# Reshaping a nanobody against a DUF3800 domain-containing protein

Let's begin with the starting design, a nanobody of 125 residues that sits across helices and a strand of its target, a bacterial DUF3800 domain-containing protein. Every structure and outcome we discuss is a computed prediction, untested at the bench.

Here is the target: MKQCAYFFLDESGNFDFSAKGSRYFLLTSVSMKRPFLATRTMDDYKHDCLEYGLNLEYFHCYRDGRDVRRRVFDLIARYLDGMCIDCLVIEKARTDTVLREDRRFYPELLSHLLKLVLPTELETDGVEKVIVITDTIPVNKKRKAAEKAVRTALHSVLPPGIKYHILHHQSRSHYGLQVADYCCWAIFRKWQTGENAWYDHIKPAVRNELELFRNRS

And here is the starting binder: EVQLVESGGGLVQAGGSLRLFCAASGFKVSKHYMAWLRQAPGKRREWVAYISDNGLLAYADSVRDRFTISRDNAKNTVSLQMNSLKPEDTAIYFCAAWGTGNSGSLPSSGKHFHWGQGTQVTVSS

Folding the sequences together gives this model.
Amino acid sequence: MKQCAYFFLDESGNFDFSAKGSRYFLLTSVSMKRPFLATRTMDDYKHDCLEYGLNLEYFHCYRDGRDVRRRVFDLIARYLDGMCIDCLVIEKARTDTVLREDRRFYPELLSHLLKLVLPTELETDGVEKVIVITDTIPVNKKRKAAEKAVRTALHSVLPPGIKYHILHHQSRSHYGLQVADYCCWAIFRKWQTGENAWYDHIKPAVRNELELFRNRS
Amino acid sequence: EVQLVESGGGLVQAGGSLRLFCAASGFKVSKHYMAWLRQAPGKRREWVAYISDNGLLAYADSVRDRFTISRDNAKNTVSLQMNSLKPEDTAIYFCAAWGTGNSGSLPSSGKHFHWGQGTQVTVSS
Repeated sequence: MKQCAYFFLDESGNFDFSAKGSRYFLLTSVSMKRPFLATRTMDDYKHDCLEYGLNLEYFHCYRDGRDVRRRVFDLIARYLDGMCIDCLVIEKARTDTVLREDRRFYPELLSHLLKLVLPTELETDGVEKVIVITDTIPVNKKRKAAEKAVRTALHSVLPPGIKYHILHHQSRSHYGLQVADYCCWAIFRKWQTGENAWYDHIKPAVRNELELFRNRS
Repeated sequence: EVQLVESGGGLVQAGGSLRLFCAASGFKVSKHYMAWLRQAPGKRREWVAYISDNGLLAYADSVRDRFTISRDNAKNTVSLQMNSLKPEDTAIYFCAAWGTGNSGSLPSSGKHFHWGQGTQVTVSS
């Protein structure tokens, strides 16, 4: 295969549109080229942690301790040249009521993100296949809607002759999804709380960071 | 045949305003995702703003609250109002269109996207 474009998707924020939910919802795409060097280094670090006696089954930025977080962001930052990070940011208070339904909100955002990302990536010569990797969603209805949104977006953007695969993995079993989790969380902290420290680690690879809203008051 | 023609670029002083226009032919802007991208010398082409077929808007953080994308379906045009311009906004600005949400691909080109030739915006200090 001459060239494959790999995209790892993750989201941050919750689907609670009440005042008790997070202010923002983010959907992030991290493109990586093979070999996935950051993921190999994370695997080494996880096993070092296990051998040292730290009970670490997988990386999850929200739940990981500060020392683990710092180390993982340092590892990711070393390999940013092979990455592009694109993010859609939604302020929930500005989302209309139709989009707030679980069945429509996530698939619409996912389609929107892919339409934003794919044209830029496909300008790279020799791309013959697109591989989209996302977390497994346990509710079949939401998983089917998300898969349909990805398929619809890919069909509407991809030139003839470019093939695609959509893969669903549990994030705990795939380091690429764990990289996307860290990146998405860092951007989320910036938007939600103004904390830039983690964002600064990945900032050189952030290509697009767009706030989405509707043109109605 | 799909065509996108940008206009309205020029030289403007920092703090000034400019309005870009994109005239589309061969398809209806109301049925497609429409966008403005820009490319500064020595930099990657980046997204500035876009409007979806159902009216959802997105803006780059760098132009947030300064730029406004809008669509005129009757004239089949998309515009970008640029206020409070800064020297770092200097770039060639491109209008782009790509695959529909509801009505399928662009008519003459299949399932891919198109850009115009671009219009130069230069912001002097």

We number each chain sequentially, without an antibody scheme. In the binder's CDR2, L57 and Y59 pair backbone to backbone with target F213 and E211, while Y50 hydrogen-bonds to target H112. From the framework, W47 rests against target L116, N208 and L210. In CDR3, W98 and F113 meet target K115 and P119. Notice that both chains start with an H112.

We compare each variant with the best design so far, which we call the parent. All replacements are in the binder.

## K111->I

We start in CDR3, where K111 has no lasting contact with the target. Per the model, K111->I probably lowers affinity, so we keep the parent. The variant cannot be placed reliably, which leaves no contacts to explain the loss.

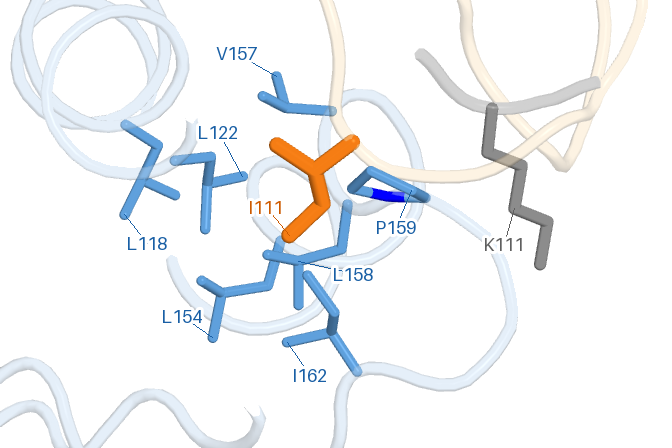
K111->I, laid onto the parent's pose near target L122, V157 and P159, with the old side chain gray, the new one orange and target residues blue. Dashes in these pictures mark polar contacts in a single prediction; only those that persist from model to model count as bonds in the text.

## G101->A, K111->L and F113->W

Of these three residues, only F113 steadily touches the target, at P119. For this variant, the predicted affinity holds steady, and the parent stays.

L111 now reaches target L122 and P159, and W113 keeps P119 while hydrogen-bonding to the backbone of target K115. But binder W47 loses its hydrogen bonds to target L116 and N208, so gains and losses may cancel.

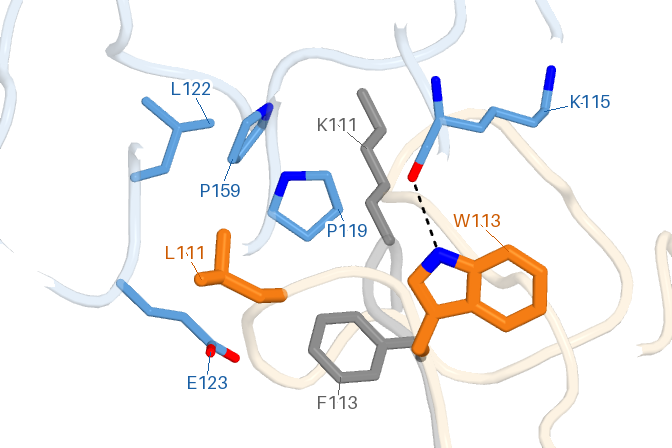
K111->L and F113->W near target K115, P119, L122 and P159, with the parent laid onto the new pose.

## G55->L and W98->Q

G55 only grazes target R214 and N215, while W98 leans on target K115. Judged against the parent, this variant's modelled hold is looser, and we drop it.

No trustworthy pose emerges. Leucine might strain a turn that suits glycine, or glutamine might be too polar for position 98, but we cannot separate the two.

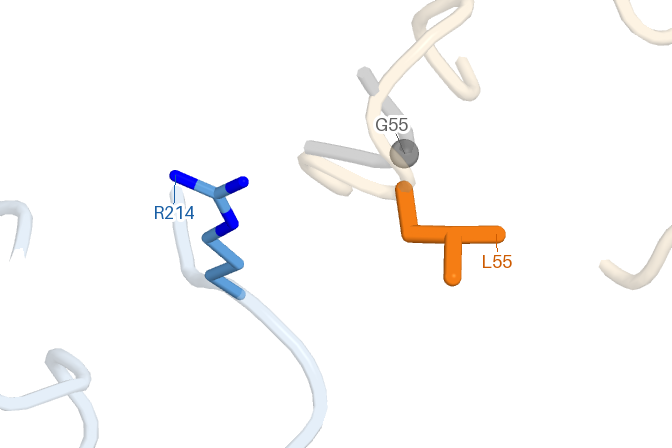
G55->L beside target R214.

## L56->I and W98->I

L56 lies against target L99 and R214, and W98 against target K115. After these replacements, the predicted affinity is higher, and this variant becomes the parent.

I56 keeps target R214 and trades L99 for target H112 and L212. I98 only brushes target K115, P119 and V157. Isoleucine branches closer to the backbone than leucine, which may fit better at 56, though this pair alone cannot assign the credit.

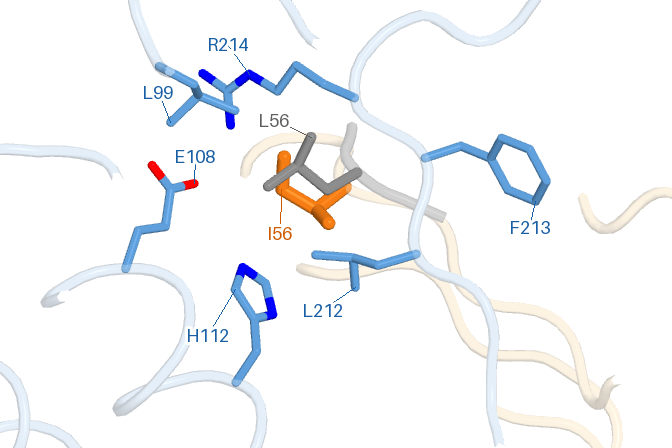
L56->I among target L99, H112, L212 and R214.

## N54->K, G99->P and H112->R

N54 lightly touches target E108 and R214, and G99 skims target S156. Binder H112 lies along target V157, L158 and P159, hydrogen-bonding to the backbone there. The model suggests these replacements probably do not alter affinity, so we keep none.

K54 bonds to target R214 through its backbone, which requires no lysine. P99 makes only glancing contact, and R112 retains just target P159. Perhaps the histidine's bonds add little, or their loss is offset.

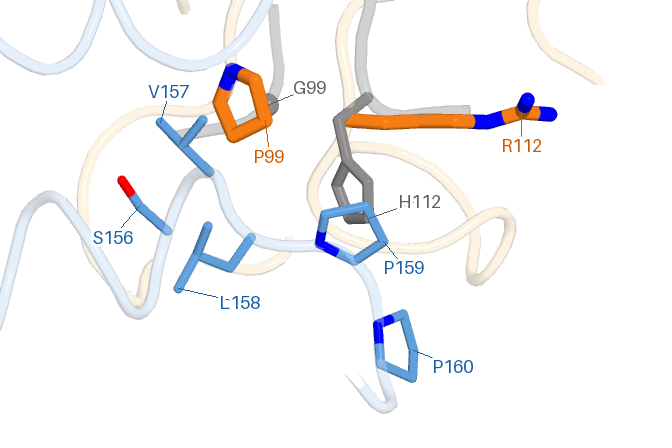
H112->R and G99->P beside the target stretch from S156 to P160.

## G101->A

In this parent, G101 sits at the fringe of target T152 and S156. With G101->A alone, the computed affinity holds steady, and glycine stays. Alanine merely grazes S156, so its methyl group probably has little to bury.

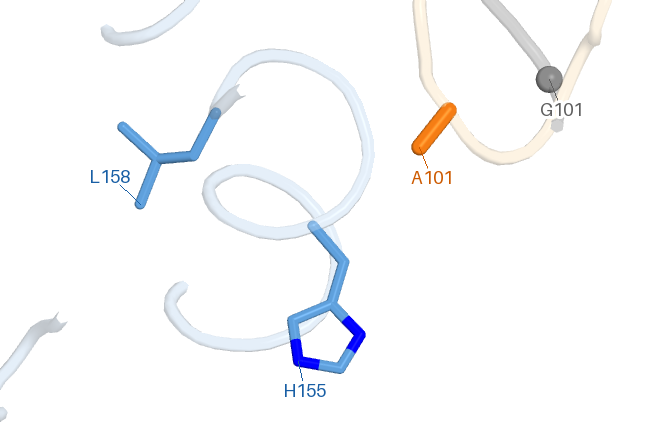
G101->A near target H155 and L158, with the parent laid onto the new pose.

## I56->L

Now I56, which touches target H112, L212 and R214, returns to leucine while I98 remains. Against the parent, the predicted hold is looser, so we keep isoleucine.

Leucine touches target L99, H112 and R214 but misses L212. Here we have position 56 in isolation. The two side chains are isomers, so shape is the likely cause, plausibly through that hydrophobic contact with L212.

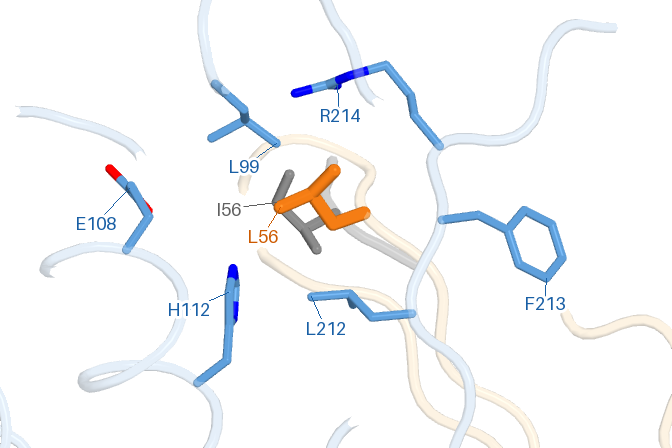
I56->L among target L99, H112, L212 and R214.

## Y50->N, G99->N and F113->Y

Y50 hydrogen-bonds to target H112 and covers target L210. G99 skims target S156, and F113 meets target P119 and E123. After these replacements, the expected affinity is lower, and the parent stands.

N50 preserves the hydrogen bond but loses L210. N99 hardly engages, and Y113 adds a hydrogen bond to target T120. Losing the ring at 50 is a plausible cause, though this variant does not isolate it.

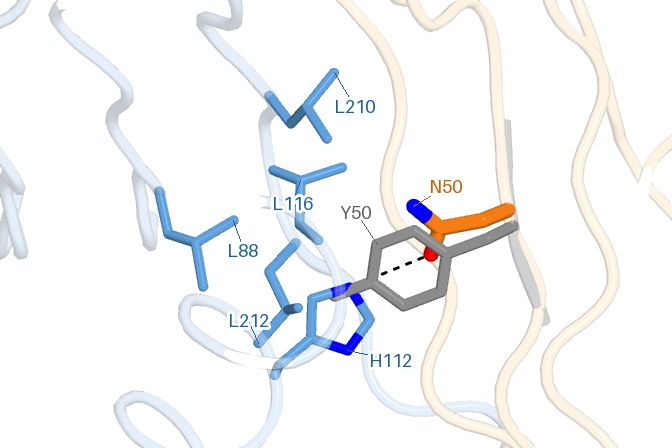
Y50->N facing target H112, L116, L210 and L212.

## Y33->L, H112->R and F113->Y

In CDR1, Y33 hydrogen-bonds to target H112 and leans on target K115. Binder H112 lies along target V157 to P159, and F113 meets target P119 and E123. Per the model, this trio probably boosts affinity by a large margin, and it becomes our parent.

L33 makes no steady contact at all. R112 settles against target S156 and V157, and Y113 against target P119, L122 and V157. Both CDR3 replacements have appeared separately in variants that gained nothing. So perhaps the smaller residue at 33 lets the ring at 113 settle onto that hydrophobic patch, or perhaps the replacements need one another.

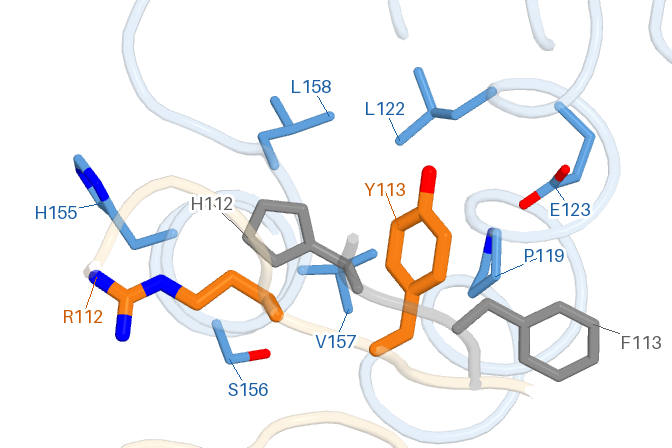
H112->R and F113->Y near target P119, L122, S156 and V157.

## G110->V and R112->E

G110 brushes target P159 and P160, and R112 rests on target S156 and V157. For this variant, the predicted affinity declines, and we set it aside.

Neither new residue holds a contact. Glutamate is shorter than arginine and cannot donate hydrogen bonds to backbone carbonyls, which may matter here. Valine could also distort the loop.

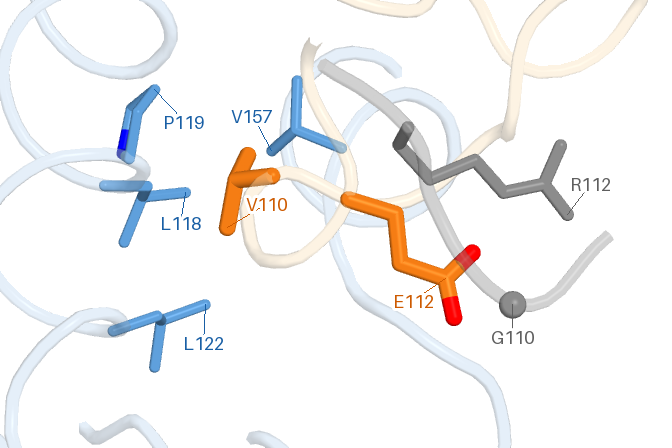
R112->E and G110->V near target P119, L122 and V157, with the parent laid onto the new pose.

## Y50->F, I56->L and I98->V

Y50 bonds to target H112 and touches L210, I56 meets target H112 and L212, and I98 meets target K115 and P119. Judged against the parent, the modelled hold is neither firmer nor looser, so nothing carries forward.

F50 gives up the hydrogen bond but contacts target H112, L210 and L212, suggesting that the ring matters more than the hydroxyl. V98 makes only light contact. This time L56 does reach target L212, which may be why leucine is tolerated.

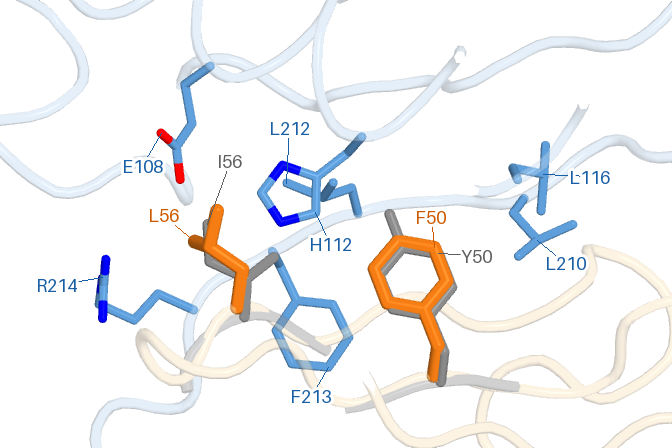
I56->L and Y50->F among target E108, H112, L210 and L212.

## L33->Y, S109->D and Y113->F

L33 and S109 have no steady partners, while Y113 covers target P119, L122 and V157. After these replacements, the computed affinity is lower, and we stay with the parent.

Y33 regains its hydrogen bond to target H112 and its contact with target K115. D109 finds no partner, and F113 keeps only P119. This fits the idea that tyrosine at 33 hinders the overall fit, although the other replacements could contribute.

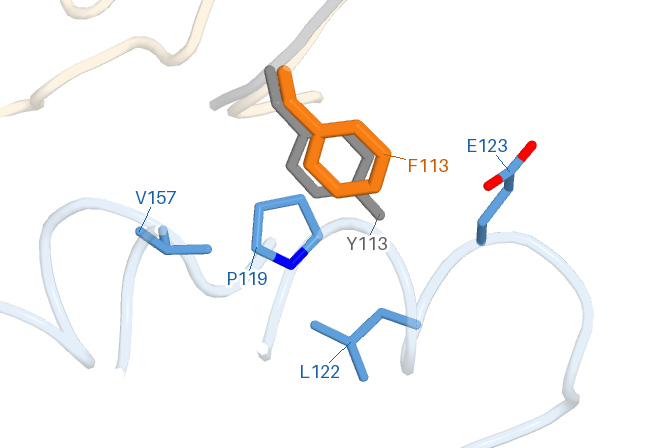
Y113->F beside target P119, L122, E123 and V157.

## Y50->I, T100->L and G110->Y

Y50 engages target H112 and L210, T100 grazes target S156, and G110 grazes target P159 and P160. According to the model, these replacements probably lower affinity sharply, and we discard them.

There is no reliable pose to inspect. Both variants lacking a ring at 50 fare poorly, but so do both that replace G110, so either could be responsible, as could L100.

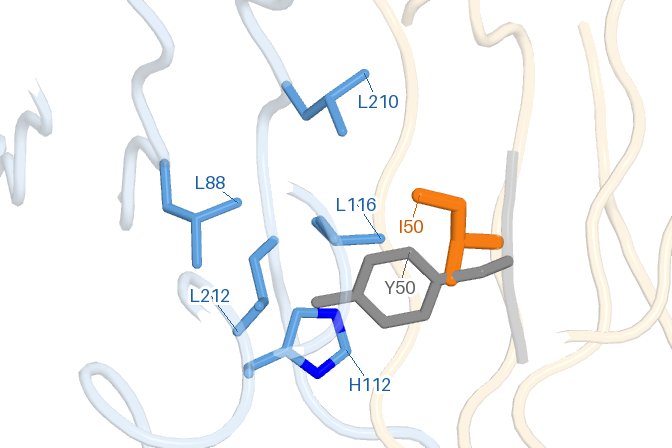
Y50->I facing target H112, L116, L210 and L212.

## L57->I and Y113->F

L57 pairs with the backbone of target F213 and leans on that residue, while Y113 covers target P119, L122 and V157. For this pair, the expected affinity holds steady, and the parent remains.

I57 keeps the backbone pairing and touches target N215. F113 meets target P119 and E123. The hydroxyl at 113 therefore looks dispensable, which shifts suspicion for the earlier loss toward L33->Y or S109->D.

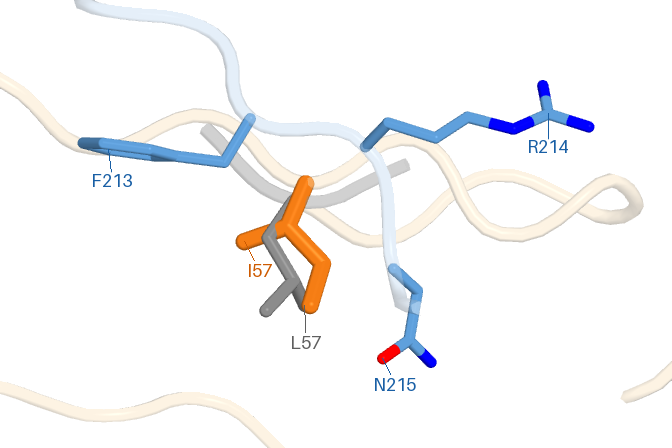
L57->I alongside target F213, R214 and N215.

## G99->D and Y113->S

G99 skims target S156, and Y113 lies on target P119, L122 and V157. Compared with the parent, this variant's predicted hold is looser, so we leave it behind.

D99 still only skims S156, and S113 has no steady contact. Serine is probably too small and polar for that patch, though the new charge at 99 may also cost something.

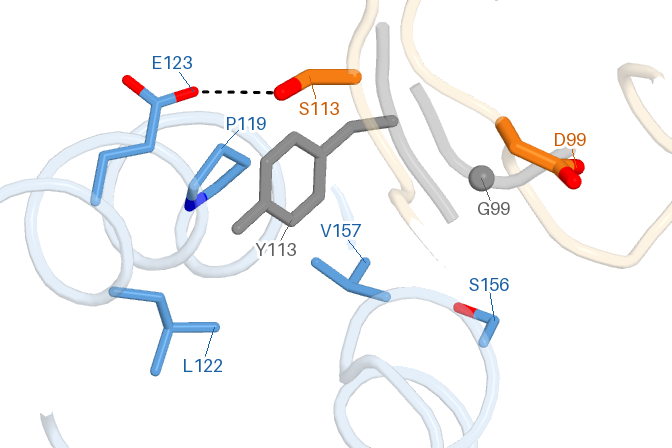
Y113->S and G99->D near target P119, L122, S156 and V157.

## Y59->V

Y59 pairs with the backbone of target E211 and rests against target F213. After Y59->V, the predicted affinity is higher, and we carry valine forward.

V59 keeps both interactions, and nearby binder D61 gains contact with target E209. Valine favors strand conformations, so it may steady the backbone pairing, although the contacts alone say little about why.

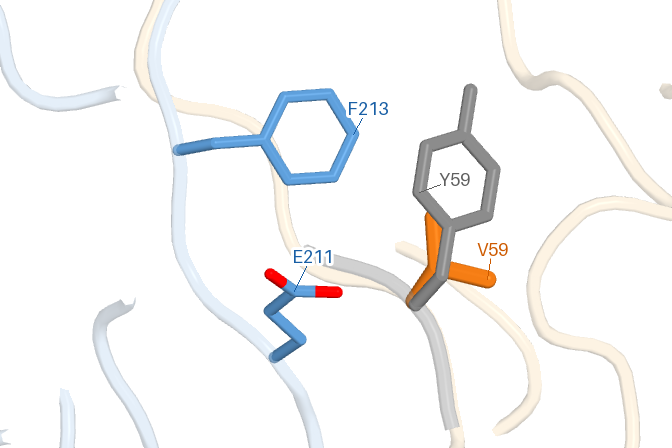
Y59->V beside target E211 and F213.

## Y33->L, L56->I, Y59->V, W98->I, H112->R and F113->Y together

That brings us to the best design overall. It carries these six replacements, has a confidently modelled interface, and is predicted to bind far better than the start.

Here is its sequence: EVQLVESGGGLVQAGGSLRLFCAASGFKVSKHLMAWLRQAPGKRREWVAYISDNGILAVADSVRDRFTISRDNAKNTVSLQMNSLKPEDTAIYFCAAIGTGNSGSLPSSGKRYHWGQGTQVTVSS

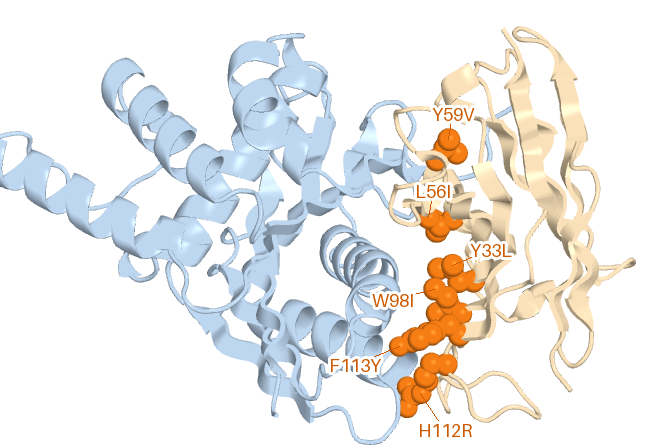
The whole final complex, with the target pale blue, the binder pale orange and the side chains that differ from the start as orange spheres.

So what does this target want? The predictions favor a binder whose residues 57, 59 and 61 pair with the backbone of target F213, E211 and E209, with leucine or isoleucine at 57 and valine over tyrosine at 59. Beside that strand, they favor an aromatic ring at 50 against target H112 and L210, and a hydrophobic residue at 56, preferably isoleucine, that reaches target L212. Binder W47 on target L116 and L210, and binder R64's salt bridge to target E211, also belong to the interface, though no variant tests them.

In CDR3, the predictions favor an aromatic ring at 113 and a modest aliphatic residue at 98, both near target P119. Position 112 suits a hydrogen-bond donor such as arginine, which in the final design bonds to the backbone of target S156 and L158. Alongside these, leucine is favored over tyrosine at 33.

The cautions come mostly from combined replacements, so treat them as tentative. The predictions disfavor losing the ring at 50 or 113, placing glutamate at 112 or isoleucine at 111, and putting bulky residues in place of G55 or G110. And they give us no reason to keep a replacement merely because it adds a hydrogen bond.